Substitutions in a minibinder against a Flavihumibacter response regulator

The target is a response regulator transcription factor from Flavihumibacter.

Target sequence: MSSEKRELTIVIFENNEAYRQSLEMYFQEFPGIRVVGSFADGADVEKRVRESNPSLILMDIDMPVLNGIDATTKIKTLFPEQLILILTVFEENEKVFDAIKAGADGYLLKSTPPHEIVQAMFDTVAGGSPMTPVIARKILHVFARGTSVRATHTPNELTEKEKQVLQSLVEGRSYKMIALQLAISLDTVRFHIRNIYTKLHVNSATEAVALAIRNRLV

Starting binder sequence: MSEIEKEYLETMLFLQEAQQEFSKAYAKAKKSGSKEDFEEAKRKRKKVKKKGKKHKKVKKEYLKSQ

Computed backbone of the complex, before any changes:
Amino acid sequence: MSSEKRELTIVIFENNEAYRQSLEMYFQEFPGIRVVGSFADGADVEKRVRESNPSLILMDIDMPVLNGIDATTKIKTLFPEQLILILTVFEENEKVFDAIKAGADGYLLKSTPPHEIVQAMFDTVAGGSPMTPVIARKILHVFARGTSVRATHTPNELTEKEKQVLQSLVEGRSYKMIALQLAISLDTVRFHIRNIYTKLHVNSATEAVALAIRNRLV
Amino acid sequence: MSEIEKEYLETMLFLQEAQQEFSKAYAKAKKSGSKEDFEEAKRKRKKVKKKGKKHKKVKKEYLKSQ
């Protein structure tokens, strides 16, 4: 089955004319991507989406008439299956969470290189939820703080090196950056990560970071 | 935050993480060309699909509750 070879149709909502046009020009270079609508504001969003019926919407937040968060809410109410990827300059917590609560399928900052925007568009259509790393970290911190502190099991104590590695994970650093900062090899970082997961009874960085924040391990 | 909002955020985060893991595995497989790396990428893609189905279901429930 090669449904992945079908054309990805997109609608762009973007107030900045130069940036909007640069995105359109960039996307024209990709076989399998077609821009079927391009709008500077949130006017007539129901009509525009209904008539274009796109695979995916790229949605800025700061737009006249109807901002991108309110537009997202309206679109998701009228077209619940419509995929919407936020592409914006806003990274403050309130904007991020308002967009997620409105039903956005992903959230990218405009600082994202164009080739990564294209990858995120394909990831979204394939069922992913792409996010710029700083945005993903904001969501993770709110999720972790919004849960109650629970009775913990009695895990083995983390070593000082493991605490340092875990702290770096909480700060959103890559394994390579952790290796550089701690003056250890990448393989040694992976070894510590594995031990942290075992001691905390978790299976992923997301789980480890959430637990670390919730229980104030670092 | 409500239980459904917590589940919505949780499934979204796990989906995002799974997608990143797949992207890395696939990039490695394309570079190496090895069957083992493509099989690993295939396992990661299945994980993305599983997480995506769960997130989509939870998201529907969350948005209805709003």

All structures and binding outcomes described here are computed predictions, not experimental measurements.

1. Y62V, in the binder's second helix, ranks lower than the starting design, which remains the current lead. The tyrosine rests against target K101, whereas valine finds no stable partner, probably because it is too short. Binder L9 and Q66 pick up contacts with target I139 and the K101 backbone, but binder E17 and K59 lose hydrogen bonds to the backbone of target A205 and A104, respectively.

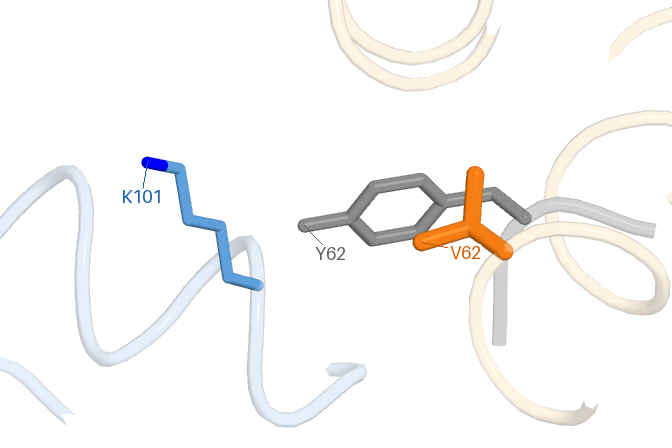
Y62V beside target K101, with the old side chain in gray, the new one in orange and target residues in blue. The close-ups each come from a single predicted structure, whose polar contacts are dashed; the text follows the consensus of the predictions, so the two can differ.

2. K59E, also in the second helix, is predicted to be very harmful and is dropped. The lysine forms a salt bridge with target D105 and hydrogen bonds to the backbone of G103 and A104, despite the like charge of target K76 nearby. With glutamate, the binder cannot be placed reliably. A carboxylate would repel D105 and could not donate hydrogen bonds, losses that any attraction to K76 apparently fails to offset.

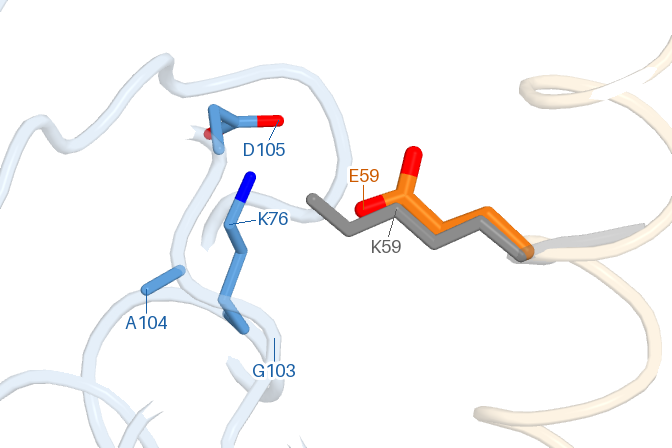
K59E superimposed on the lead's pose, with target K76, G103, A104 and D105.

3. With M12L in the first helix, the ranking is essentially unchanged, and the lead keeps its methionine. Both side chains lie against target I100 and M131, while the variant adds contacts from binder M1 to target G146 and from binder E17 to target S204. This nonpolar patch seems to accept either of these similarly sized hydrophobic residues.

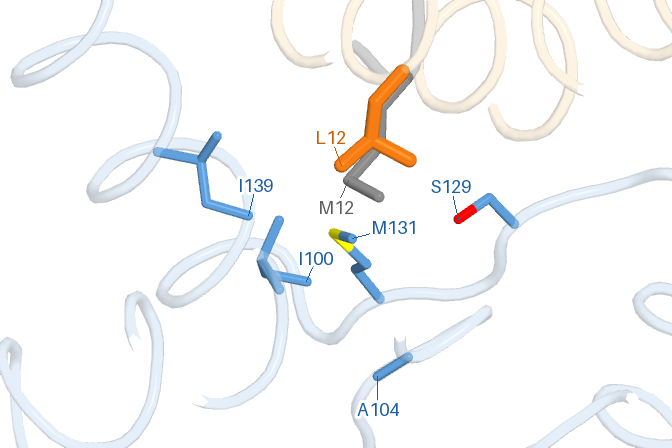
M12L near target I100, M131 and I139.

4. Q19D/K60L/Y62I ranks far lower than the current lead and is set aside. In the lead, Q19 of the first helix touches target D123, while K60 and Y62 of the second meet target E81, through a salt bridge, and K101. The variant has no dependable binding geometry. Aspartate could repel D123, leucine cannot pair with E81, and isoleucine may fall short of K101, but these effects cannot be separated.

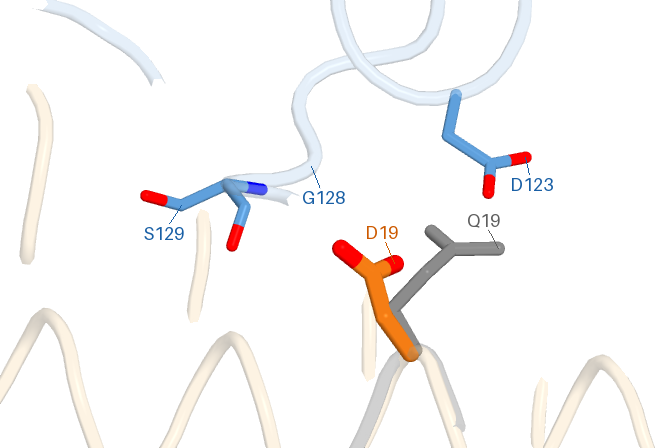
Q19D overlaid on the lead's pose, with target D123, G128 and S129.

5. M1Y/L9M/L63K is predicted to be strongly harmful, so the lead stands. The binder's terminal M1 only grazes target V142 and G146, L9 in the first helix brushes target I100, I139 and F143, and L63 in the second lies against target G103. The variant's placement is uncertain. Exchanging a hydrophobic contact for a charge at position 63 may be costly, although either accompanying substitution could be responsible.

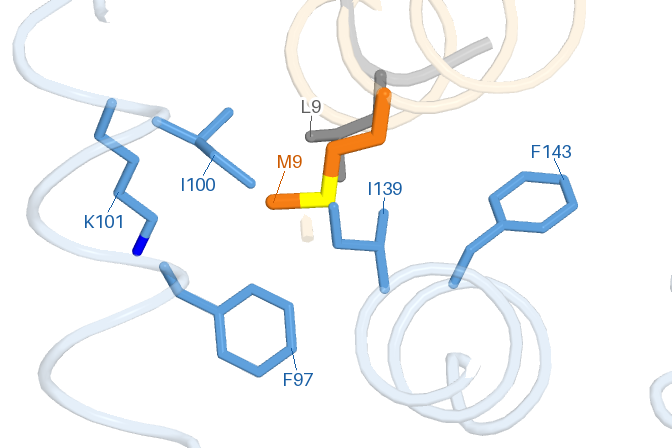
L9M among target F97, I100, I139 and F143.

6. M1K/F14L/L15M also ranks much lower and is not retained. In the first helix, methionine at 15 preserves the leucine's contacts with target G128 and S129, but leucine at 14 loses the phenylalanine's hold on target T206 and E207. Lysine at the binder's N-terminus gives up the faint contacts with target V142 and G146. The loss at 14 is the most visible, which does not establish it as the cause.

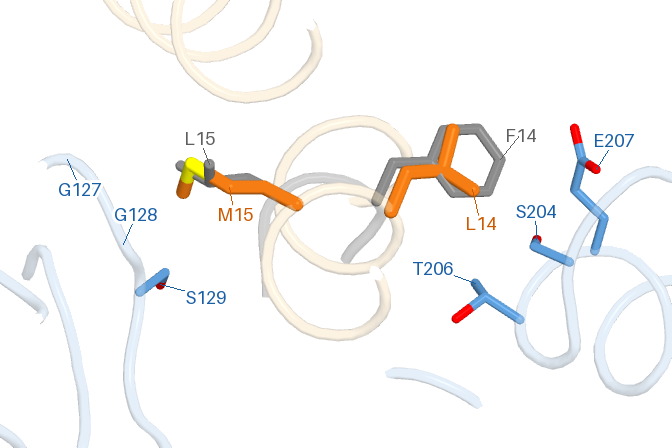
L15M and F14L with target G128, S129, T206 and E207.

7. For E10R/L13A/L63Q, the prediction is one of severe harm, and the lead is unchanged. Binder E10 lies against target F143, its helical neighbour L13 against I139, L140 and F143, and L63 against G103. No reliable complex emerges for the variant. Alanine would leave much of the hydrophobic patch uncovered, a plausible cost, though the charge reversal at 10 and the polar residue at 63 may also contribute.

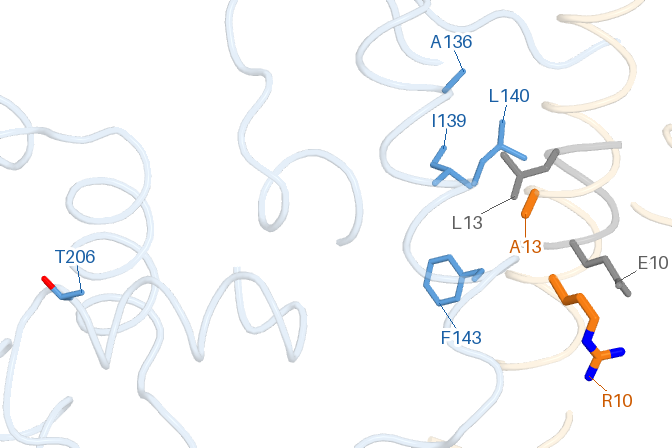
L13A and E10R with target I139, L140 and F143.

8. Q19N ranks lower than the current lead, and glutamine is kept. The glutamine reaches from the first helix to target D123, whereas asparagine only skims target G128. Since both carry an amide and differ by a single methylene group, the result suggests that reach matters at this position.

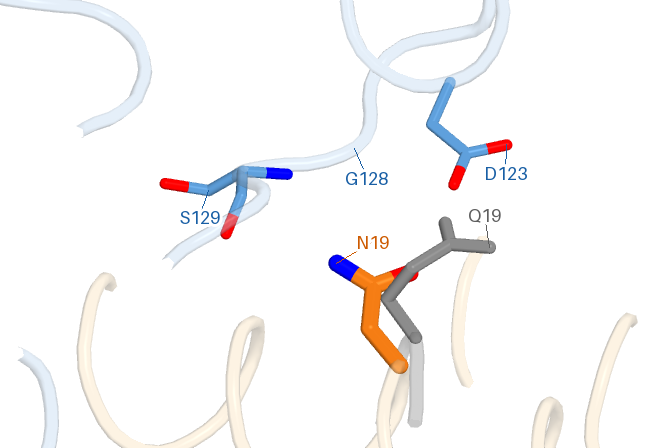
Q19N near target D123, G128 and S129.

9. K6L/Q16N/K24E, entirely within the first helix, ranks far higher and becomes the current lead. Lysine at 6 touches target F143 and T147; leucine touches F143 and G146, offering the aromatic ring an uncharged partner. Asparagine at 16 keeps the glutamine's contact with target M131 and adds a hydrogen bond to the S129 backbone. Neither residue at 24 engages the target steadily, but binder L9 now settles against target F97 and F143. Better hydrophobic packing and the new hydrogen bond could both explain the gain, and no substitution can be credited alone.

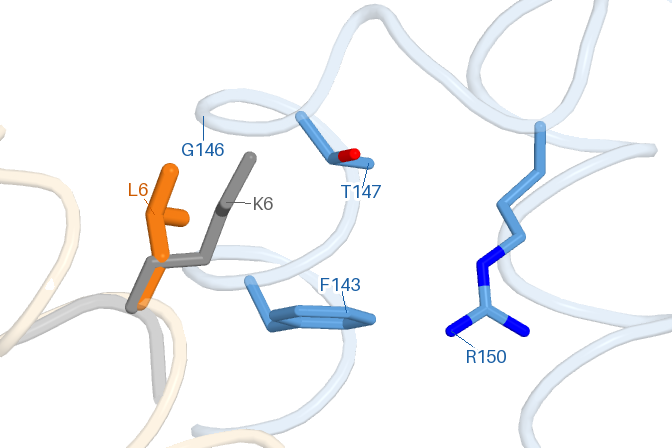
K6L beside target F143, G146 and T147.

10. E21Q is predicted to be harmless but brings no clear gain, so it is not adopted. Neither glutamate nor glutamine at this first-helix position makes lasting contact with the target, which probably explains why removing the charge matters so little.

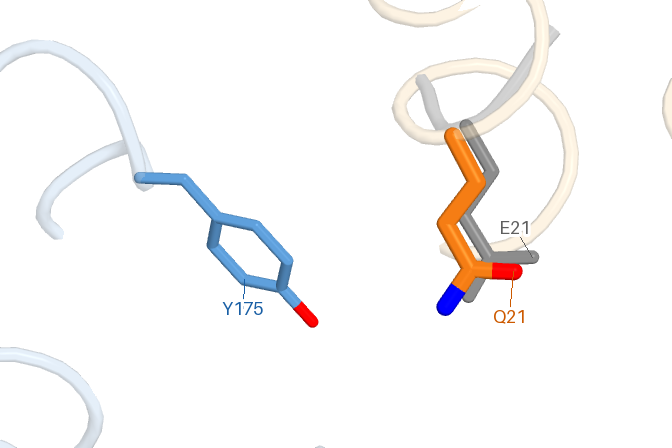
E21Q with target Y175.

11. Q19F ranks far lower, leaving the lead as it is. Phenylalanine retains the glutamine's contact with target D123 and extends to A126 and G128, so the extent of contact does not explain the result. An aromatic ring may be a poor neighbour for the D123 carboxylate. Taken with Q19N, this suggests that the site favors both the length and the polarity of glutamine.

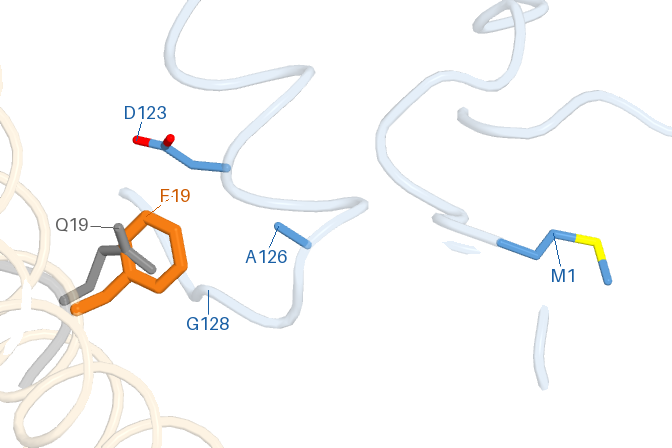
Q19F with target D123, A126 and G128.

12. L9K is predicted to be highly harmful and is discarded. In the current lead, this first-helix leucine sits against target F97 and F143; with lysine, the binder's position on the target becomes uncertain. The likely reason is that a charged group would have to shed water to enter this hydrophobic patch, with little compensation.

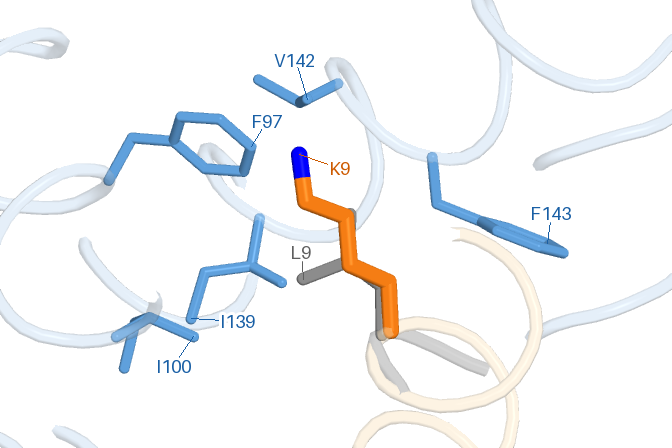
L9K superimposed on the lead's pose, with target F97, I100, I139 and F143.

13. E10M/N16F/K59D ranks much lower than the current lead and goes no further. In the lead, binder E10 contacts target F143, N16 bonds to the target's S129 backbone beside M131, and K59 pairs with target D105. The variant yields no trustworthy arrangement. Phenylalanine cannot supply the asparagine's side-chain hydrogen bond, and aspartate repeats the charge reversal of K59E, which might suffice for the decline. The effect of E10M remains unknown.

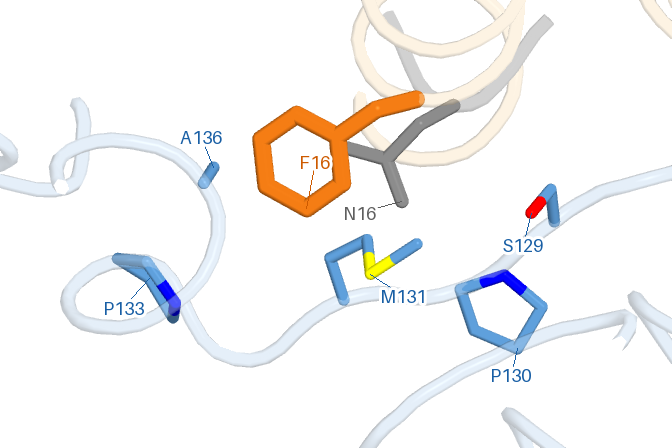
N16F near target S129, P130 and M131.

14. S23H is predicted to be helpful and is carried forward into a new lead. Serine at this point in the first helix has no consistent target partner, whereas histidine leans against target Q119 and hydrogen bonds to D123. The larger, polar ring appears to span a gap that serine cannot, extending the interface a helical turn beyond binder Q19.

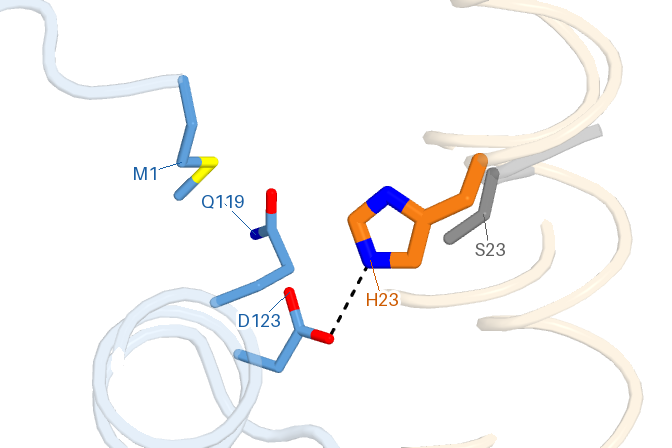
S23H with target Q119 and D123.

15. L13M/E17R/K59L ranks far lower and is not taken up. Methionine at 13 keeps target I139 and L140 and gains A136, but loses F143 and T206. Binder E17 lies against target S204 and A205 and hydrogen bonds to the A205 and T206 backbone and to the T206 side chain; arginine merely touches T206. Leucine at 59 forfeits the salt bridge to target D105 and the backbone hydrogen bonds. Nearby, binder Y62 gains a hydrogen bond to the target's K101 backbone, and binder L63 shifts from target G103 to K76. Losing polar anchors on both helices probably outweighs these gains, though the individual costs are unresolved.

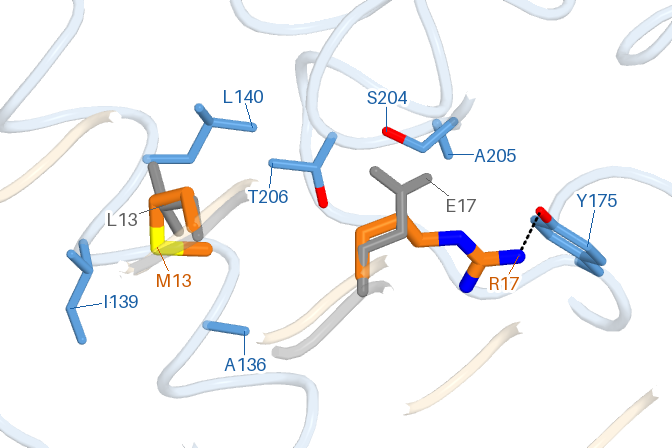
L13M and E17R with target I139, L140, S204, A205 and T206.

16. F14I leaves the ranking about level, and the lead retains phenylalanine. Isoleucine maintains contact with target T206 while giving up E207, suggesting that this first-helix position needs neither an aromatic ring nor the E207 contact. This also cautions against blaming F14L alone in variant 6, although leucine there loses T206 as well.

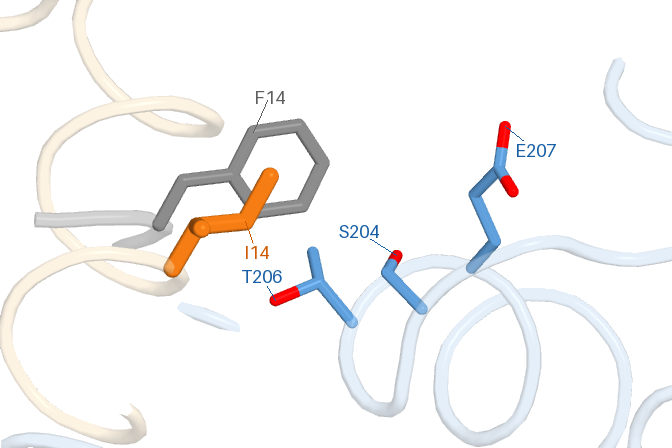
F14I beside target S204, T206 and E207.

The best design overall is variant 14, which carries K6L/Q16N/S23H/K24E. It ranks far higher than the starting design, and its interface is predicted with confidence.

Final binder sequence: MSEIELEYLETMLFLNEAQQEFHEAYAKAKKSGSKEDFEEAKRKRKKVKKKGKKHKKVKKEYLKSQ

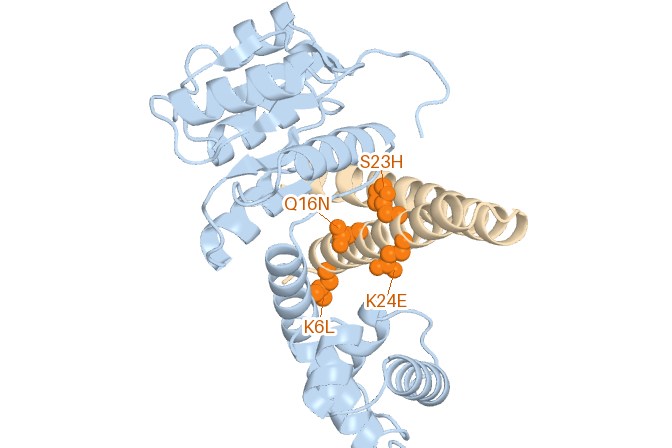
The whole final complex, with the target in pale blue, the binder in pale orange and side chains that differ from the start as orange spheres.

The predictions favor a first helix that presents hydrophobic side chains to target F97, I100, M131, I139, L140 and F143. Binder L6, Y8, L9, M12 and L13 cover this surface, with Y8 also hydrogen bonding to the I100 backbone. Leucine serves about as well as methionine at 12, and isoleucine about as well as phenylalanine at 14, beside target T206. Further along, the predictions favor polar groups of suitable reach: N16 at the target's S129 backbone, E17 at A205 and T206, and Q19 and H23 at D123. The support for L6, L13, N16 and E17 comes only from combined substitutions and modelled contacts.

On the second helix, the predictions favor lysine at 59, facing target D105 and the G103 and A104 backbone, and tyrosine over valine at 62, against target K101. Binder K56 pairs with target E81 and L63 rests on G103, though neither is tested alone. The clearest things to avoid are a negative charge at 59, lysine in the hydrophobic site at 9, and a shortened or aromatic side chain at 19.